The target is UDP-N-acetyl-D-galactosamine dehydrogenase from Flavobacteriales, possibly just one domain of it.

Target sequence: MIKNGISVNGATLLMLGITFKENCPDVRNTKIVDVIAALTDYGITVTIYDPLADTAAVKKEYNLVTLNTIPNAKFDAIVLGVAHADFLDLDFSIFKNSNSILYDVKGVLGNGVDGRL

Starting binder: GPNSPAGKRAAFLIQSYRTLMIILISTAFYRASIKADEEREAQLRRELAGGDAEDPGASRQEIVDIQAELVDLKRKLAGNYIKERDLLAKVAQ

This is the structural model for those sequences.
């Protein structure tokens, strides 16, 4: 995706959560898969971290790799897609560089939110 | 420094990049919500079309419930189509 000479191709994004709803492992009918597909079409590289998700089911059903443990990397964007309790105590600064955005889909985070629906 | 012409241009480009990322993330979520709501609407319309005569009382209450959900879905879809359209227009600038 290019706009006025600004490209997001190769941008890195951490998706926090892929389950159907918070605090459960069920990945059936999750909207997050469709969000990931759209972001990938824009040229964004998506990493998925969900400590509760049934990662074998995600791989089998959607052909997506999901991490059950915290990744050791920085990202251009961090997106709270599912509001697991595990994420509410998470220190998001471990994933940020100086220009990273934090996007709160669920409206449950306080300070440091750059984007929301 | 950060207040020089070069520093101000760099800050503008960084903020423009961050804004584009926010717009694309927002668009992706609205698109996913639209898809889910369109699929639900299609399912409910199939249920209305396949109505049965075997339990008219239960079918009548089910029809009322389906119609109420369809009204809500139409309202949500109308709002989300506008939001997606407006976001996509910002990308096309």
């Amino acid at each position: 995706m290019i706009k006025n000479g600004i490209s997001v191709n190769g941008a890195t994004l951490l998706m926090l959560g892929i389950t159907f709803k918070e605090n459960c492992p069920d990945v059936r009918n999750t909207k997050i898969v469709d969000v990931i597909a759209a972001l990938t079409d824009y040229g964004i590289t998506v990493t998925i971290y969900d400590p509760l998700a049934d990662t074998a089911a995600v791989k089998k059903e959607y052909n997506l790799v999901t991490l059950n443990t915290i990744p050791n990397a920085k990202f251009d964007a961090i997106v709270l897609g599912v509001a697991h309790a595990d994420f509410l105590d998470l220190d998001f600064s471990i994933f940020k560089n100086s220009n990273s955005i934090l996007y709160d889909v669920k409206g449950v985070l306080g300070n440091g939110v750059d984007g929301r629906l | 420094g950060p207040n020089s012409p070069a520093g101000k241009r760099a800050a503008f480009l960084i903020q423009s990049y961050r804004t584009l990322m926010i717009i694309l993330i927002s668009t992706a979520f609205y698109r996913a919500s639209i898809k889910a709501d369109e699929e639900r609407e299609a399912q409910l319309r199939r249920e209305l079309a396949g109505g049965d005569a075997e339990d008219p009382g239960a079918s009548r209450q089910e029809i009322v419930d389906i119609q109420a959900e369809l009204v809500d879905l139409k309202r949500k879809l109308a709002g989300n189509y506008i939001k997606e359209r407006d976001l996509l227009a910002k990308v096309a600038q």

Every structure and every change in binding that follows is a prediction, and none has been measured.

## I25->Y + F29->I

We begin in the binder's first helix. I25 rests on the target's L13, V79 and Y103, and F29 on its I32, V35, V79, V105 and L117. Of the parent and this variant, the better predicted binder is the parent, by far.

Y25 leaves the target's L13 for L39 and V105, while I29 keeps only V35 and L117. Binder S26 also loses its hydrogen bond to target Y103. Moving the bulk probably spoils a hydrophobic fit, though we can't blame either swap alone.

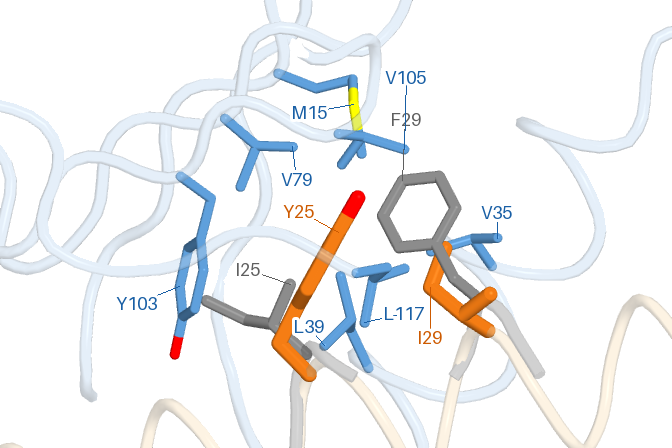
I25->Y + F29->I near target V35, V79, Y103 and L117, with old side chains gray, new ones orange and target residues blue. In every panel, a dashed line is a polar contact in that particular model; the description keeps to bonds found in a majority of the models.

## M21->F + I25->V

Binder M21 touches the target's V8, A11 and I44, a turn away from I25. Swapping in this pair is expected to leave an equally good binder, so the parent stays.

F21 adds the target's L13, D76, A77 and I101, while the shorter V25 gives up L13. Perhaps the ring makes up for the smaller neighbor.

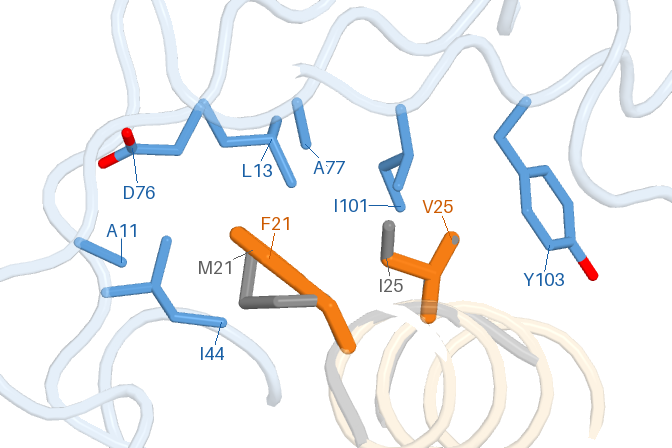
M21->F + I25->V with target A11, L13, I44, I101 and Y103.

## Y30->L

Now we change binder Y30, which lies against the target's L117. What follows for predicted binding is no net effect.

Leucine only grazes L117, so that contact seems to contribute little. We keep tyrosine.

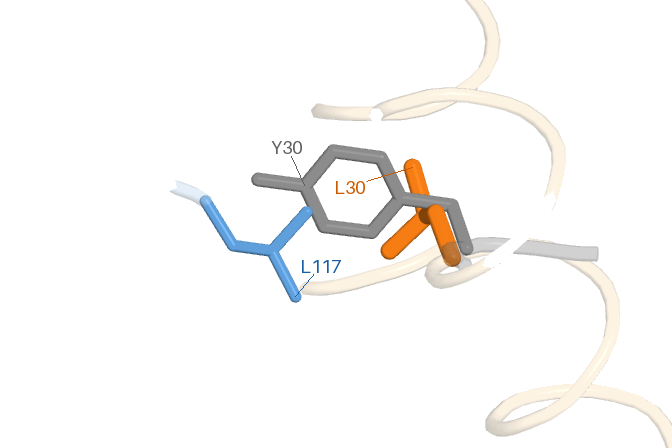
Y30->L beside target L117.

## S16->N

Binder S16 just brushes the target's I6. Between the parent and the asparagine variant, the prediction favors neither.

N16 makes fuller contact with I6, but a polar amide probably gains little from a hydrocarbon side chain. Serine stays.

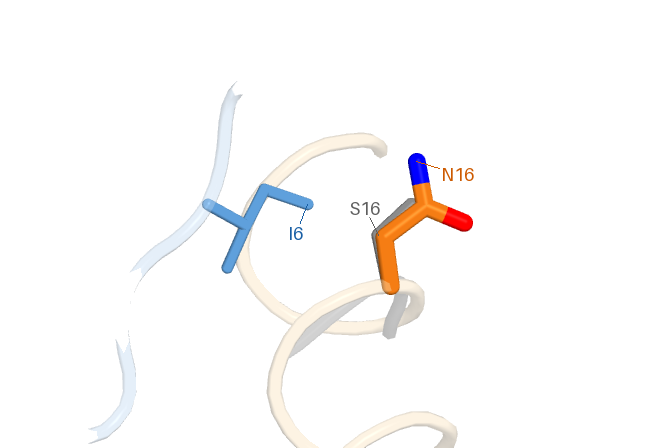
S16->N beside target I6.

## Y17->R + Y30->L

Binder Y17 sits on the target's I6 and V8, and Y30 on its L117. These swaps leave modelled binding about where it was, and the parent stands.

R17 gives up V8 but forms a salt bridge with the target's D76 and a hydrogen bond to its S7 backbone. L30 again hardly reaches L117. The polar gains may merely offset lost packing.

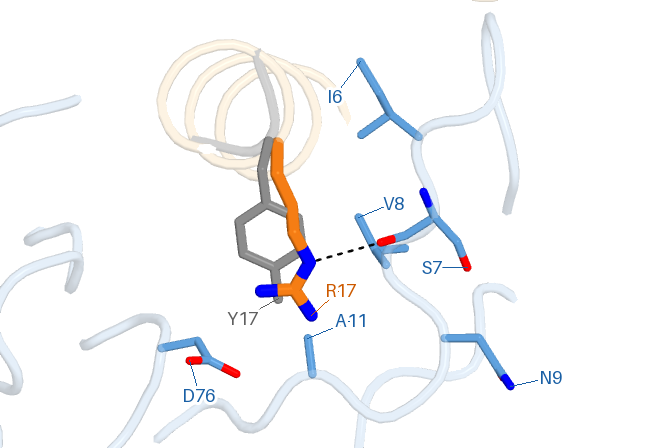
Y17->R with target I6, S7, V8 and D76.

## R31->M + V91->Q

Binder R31 skims the target's Y42, and V91, in the second helix, touches its M1. The computed result of changing both is stronger binding, and this variant becomes the parent.

M31 still only skims Y42. The backbone of Q91 hydrogen-bonds to the target's K3, and binder S33 gains a hydrogen bond to target K31. Those bonds may help, but we can't divide the credit between the swaps.

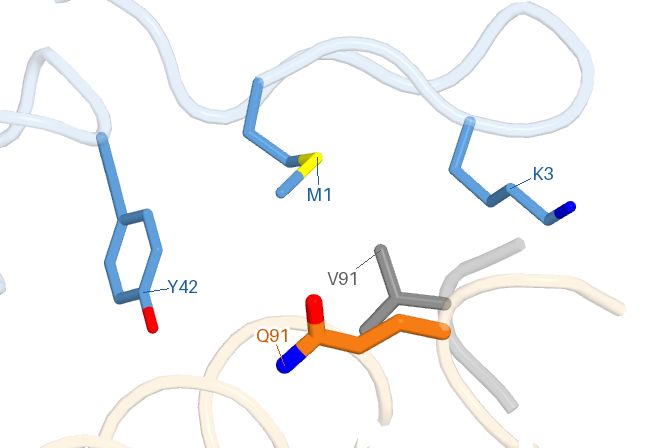
V91->Q, with target M1, K3 and Y42 drawn.

## L24->E + A32->K

Binder L24 nestles against the target's M1, V8 and Y42, and A32 against its D34. Of the two designs, the parent is predicted to bind far better.

E24 holds a charge against V8 and Y42, and K32 meets the target's V35 instead of pairing with D34. The bond from binder S33 to target K31 also goes. Shedding water from charged groups to face hydrophobic surface is costly, and either swap could be paying that price.

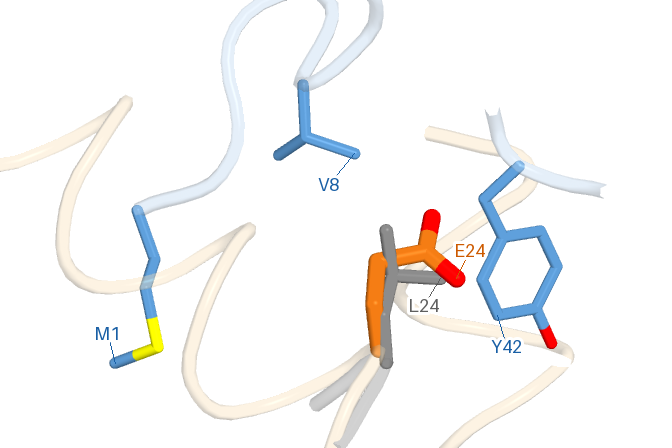
L24->E with target M1, V8 and Y42.

## A92->M

Near the binder's C-terminus, A92 has only a glancing contact with the target's K3. Swapping in methionine is expected to leave binding much the same.

The longer side chain finds no lasting partner, which likely explains the tie. Alanine stays.

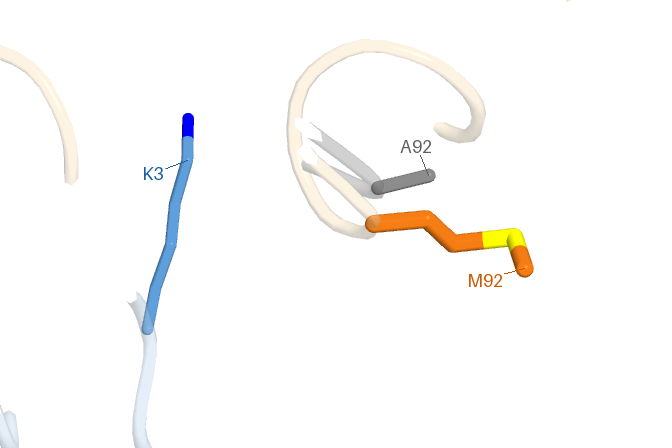
A92->M near target K3.

## I22->W + A28->N

Binder I22 lies on the target's I101, Y103, D114 and G115, and A28 faces its helical V35 and L39. What follows from these swaps is impaired binding in the prediction, so we drop them.

W22 loses I101 and D114 and reaches R116, while N28 shifts to the target's A38. The hydrogen bond from binder S26 to target Y103 disappears, although W22's backbone makes one. The ring may be too large, the amide too polar, or both.

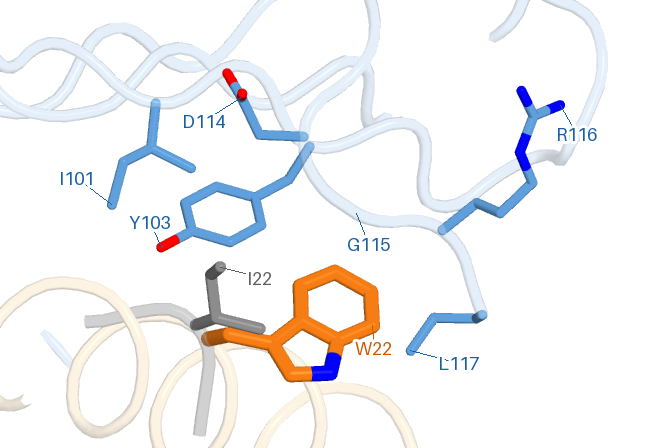
I22->W with target I101, Y103, D114, G115 and R116.

## Y17->F

In this parent, binder Y17 touches the target's I6 and V8 and hydrogen-bonds to its D76. Neither it nor the phenylalanine variant is the better predicted binder.

F17 cannot make that bond, but it keeps I6 and V8 and rests against A11 and D76. The hydroxyl seems dispensable, though the parent keeps it.

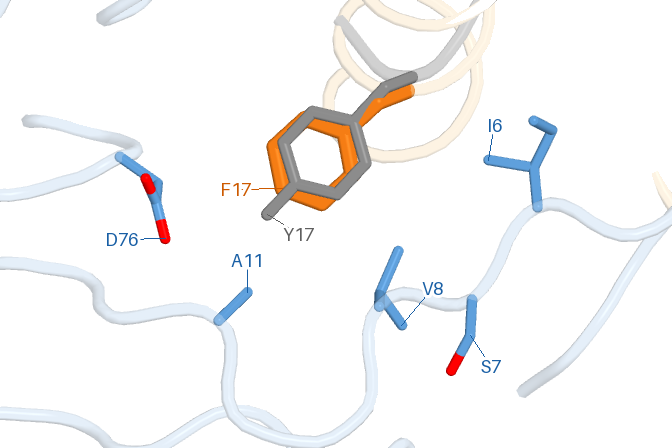
Y17->F with target I6, V8, A11 and D76.

## M31->D

We return to binder M31, at the fringe of the target's Y42. Swapping in aspartate is expected to leave a weaker binder, so methionine stays.

D31 has no stable contact with the target. Losing so faint a touch explains little, but aspartate suits a helix less well than methionine or arginine, and may unsettle this one.

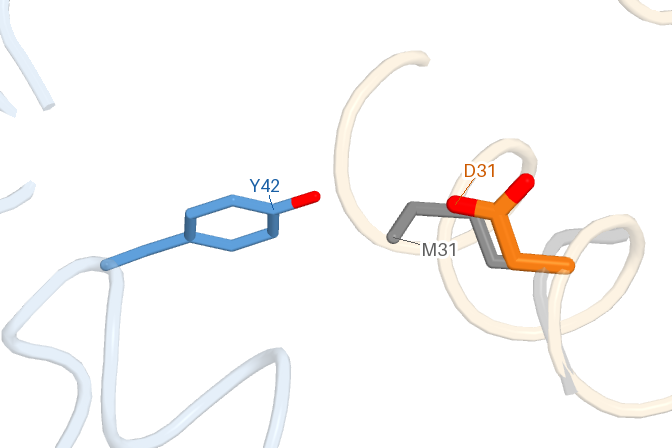
M31->D near target Y42.

## Y30->F

Binder Y30, on the target's L117, now loses just its hydroxyl. The computed consequence is weaker binding, and we keep the parent.

F30 still lies on L117, and leucine, also without a hydroxyl, was tolerated earlier. The contacts don't account for this result.

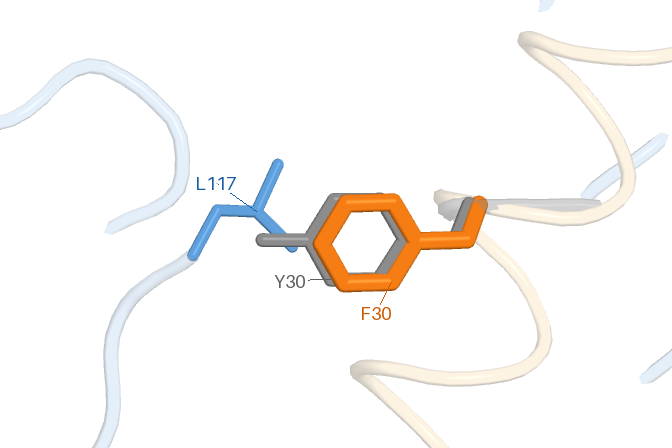
Y30->F beside target L117.

## A58->E

Binder A58 is in the second helix and makes no consistent contact with the target. Of the parent and the glutamate variant, the better predicted binder is the variant, which becomes our parent.

E58 has no consistent contact either. Elsewhere, binder Q91 settles onto target I6 as binder Y17 leaves it. Any benefit is presumably indirect, perhaps through the binder's charge or conformation.

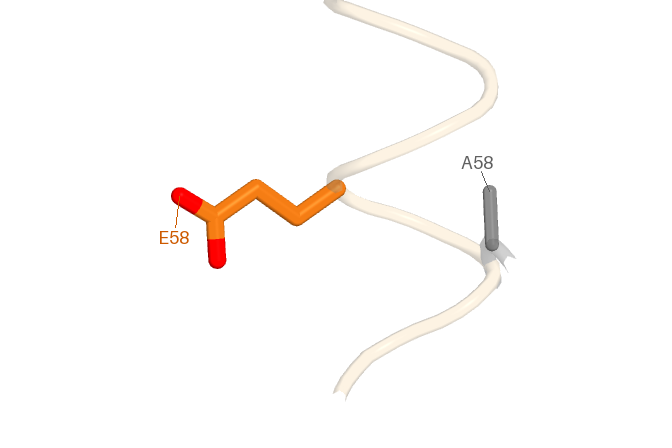
A58->E, with the old binder laid onto the new pose and no target residue close enough to draw.

## S33->E

Binder S33 hydrogen-bonds to the target's K31. Swapping in glutamate leaves a weaker binder in the model, so serine stays.

E33 does form a salt bridge with K31, but such a pair competes with water and may earn little. Binder Q91 also slips off target I6 as Y17 returns to it, so the cost may lie there.

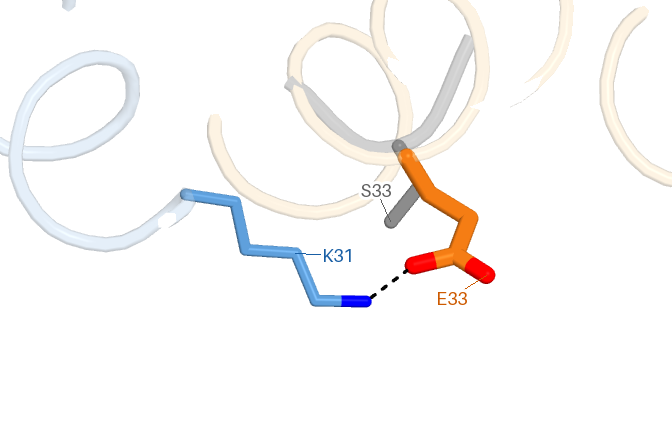
S33->E beside target K31.

## K90->A

Binder K90, in the second helix, has no regular partner on the target. Trimming it to alanine has no net effect on predicted binding.

A90 has no partner either, so there is probably little at stake. The parent stands.

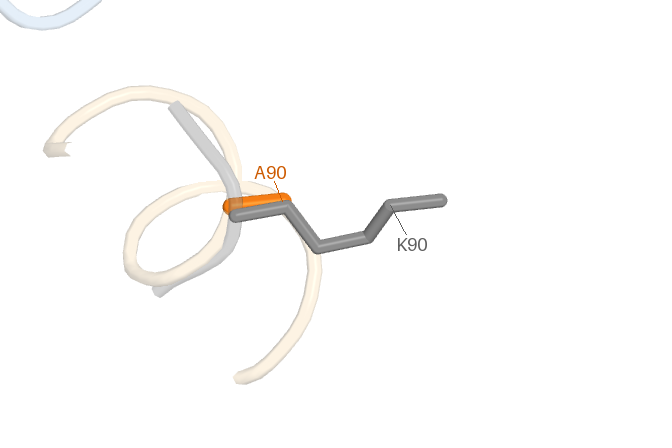
K90->A, with no target residue close enough to draw.

## Y30->R + S33->A

Binder Y30 touches the target's L117, and S33 bonds to its K31. Comparing parent and variant, neither is predicted to bind better, and we keep the parent.

R30 still lies along L117, while A33 loses the hydrogen bond and scarcely meets K31. That bond looks optional, unless the arginine compensates.

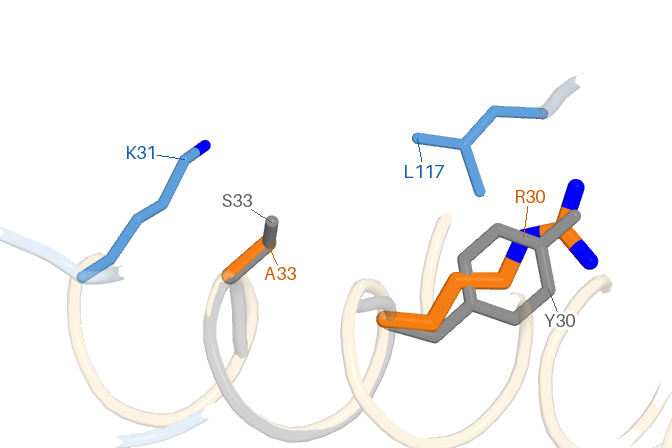
Y30->R + S33->A with target K31 and L117.

## G1->N

G1, in the loop that opens the binder, has no settled contact with the target. Swapping in asparagine is expected to leave an equally good binder.

N1 finds no partner either, the likely reason nothing changes. Glycine stays.

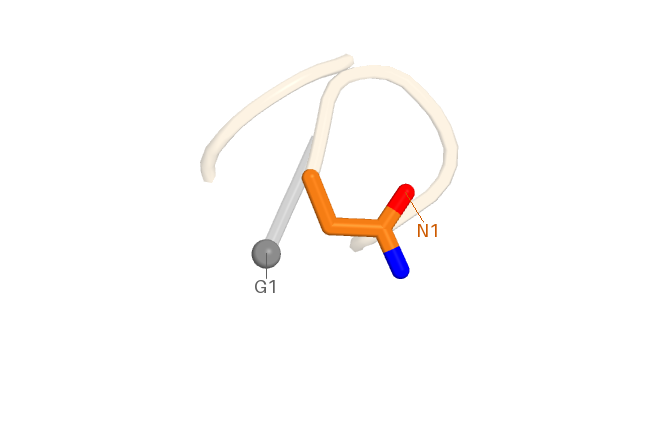
G1->N, with no target residue near enough to show.

## I25->M + S26->D

Binder I25 sits on the target's strand residues L13, V79 and Y103, and S26 hydrogen-bonds to that Y103. What follows from changing both is a loss in predicted binding, and the parent stays.

M25 trades the target's V79 for A77. D26 keeps the hydrogen bond, but binder I22 loses touch with Y103. Methionine may fit less snugly than a branched side chain, or aspartate may bring charge too near a hydrophobic patch.

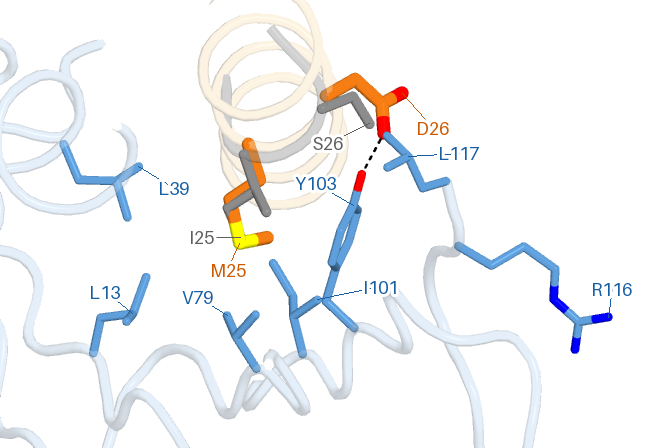
I25->M + S26->D with target L13, V79, I101 and Y103.

## What the target wants

The best design carries R31->M + A58->E + V91->Q. It is predicted to bind better than the starting design, with a confidently modelled interface.

Final binder: GPNSPAGKRAAFLIQSYRTLMIILISTAFYMASIKADEEREAQLRRELAGGDAEDPGESRQEIVDIQAELVDLKRKLAGNYIKERDLLAKQAQ

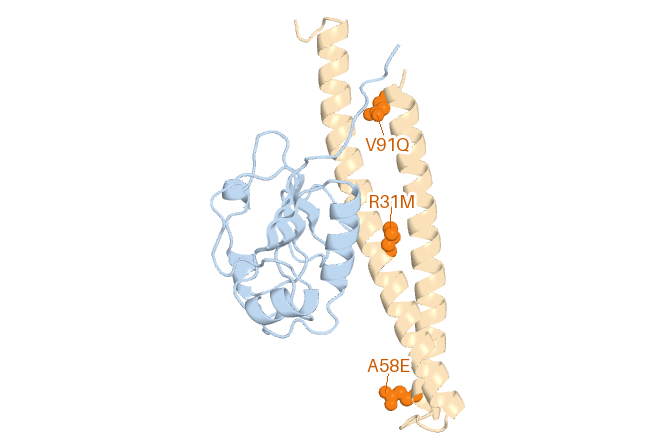
The final complex, with the target pale blue, the binder pale orange and the side chains that differ from the start as orange spheres.

The predictions favor keeping a hydrophobic face on the binder's first helix. M21 and L24 cover the target around V8, I22 and I25 meet its strands around Y103, and A28 and F29 reach its helix around V35. Paired swaps suggest keeping a branched aliphatic residue at 25, a large ring at 29, a small nonpolar one at 28 and a moderately sized hydrophobe at 22 and 24.

Polar contacts border this face. Binder R18 pairs with target D114, and binder K35 with target D34, though neither was varied. Binder S26 bonds to target Y103, and in the second helix Q91 bonds to the backbone of target I6. The predictions favor that glutamine together with methionine at 31, and glutamate at 58, away from the interface. Binder positions 1, 16, 17, 90 and 92 tolerate the swaps tried.

The predictions disfavor aspartate at 31, glutamate at 33, phenylalanine at 30, and the pairs that put charge or extra bulk into the hydrophobic face without making room. Here, an added contact or salt bridge is not enough to promise better predicted binding.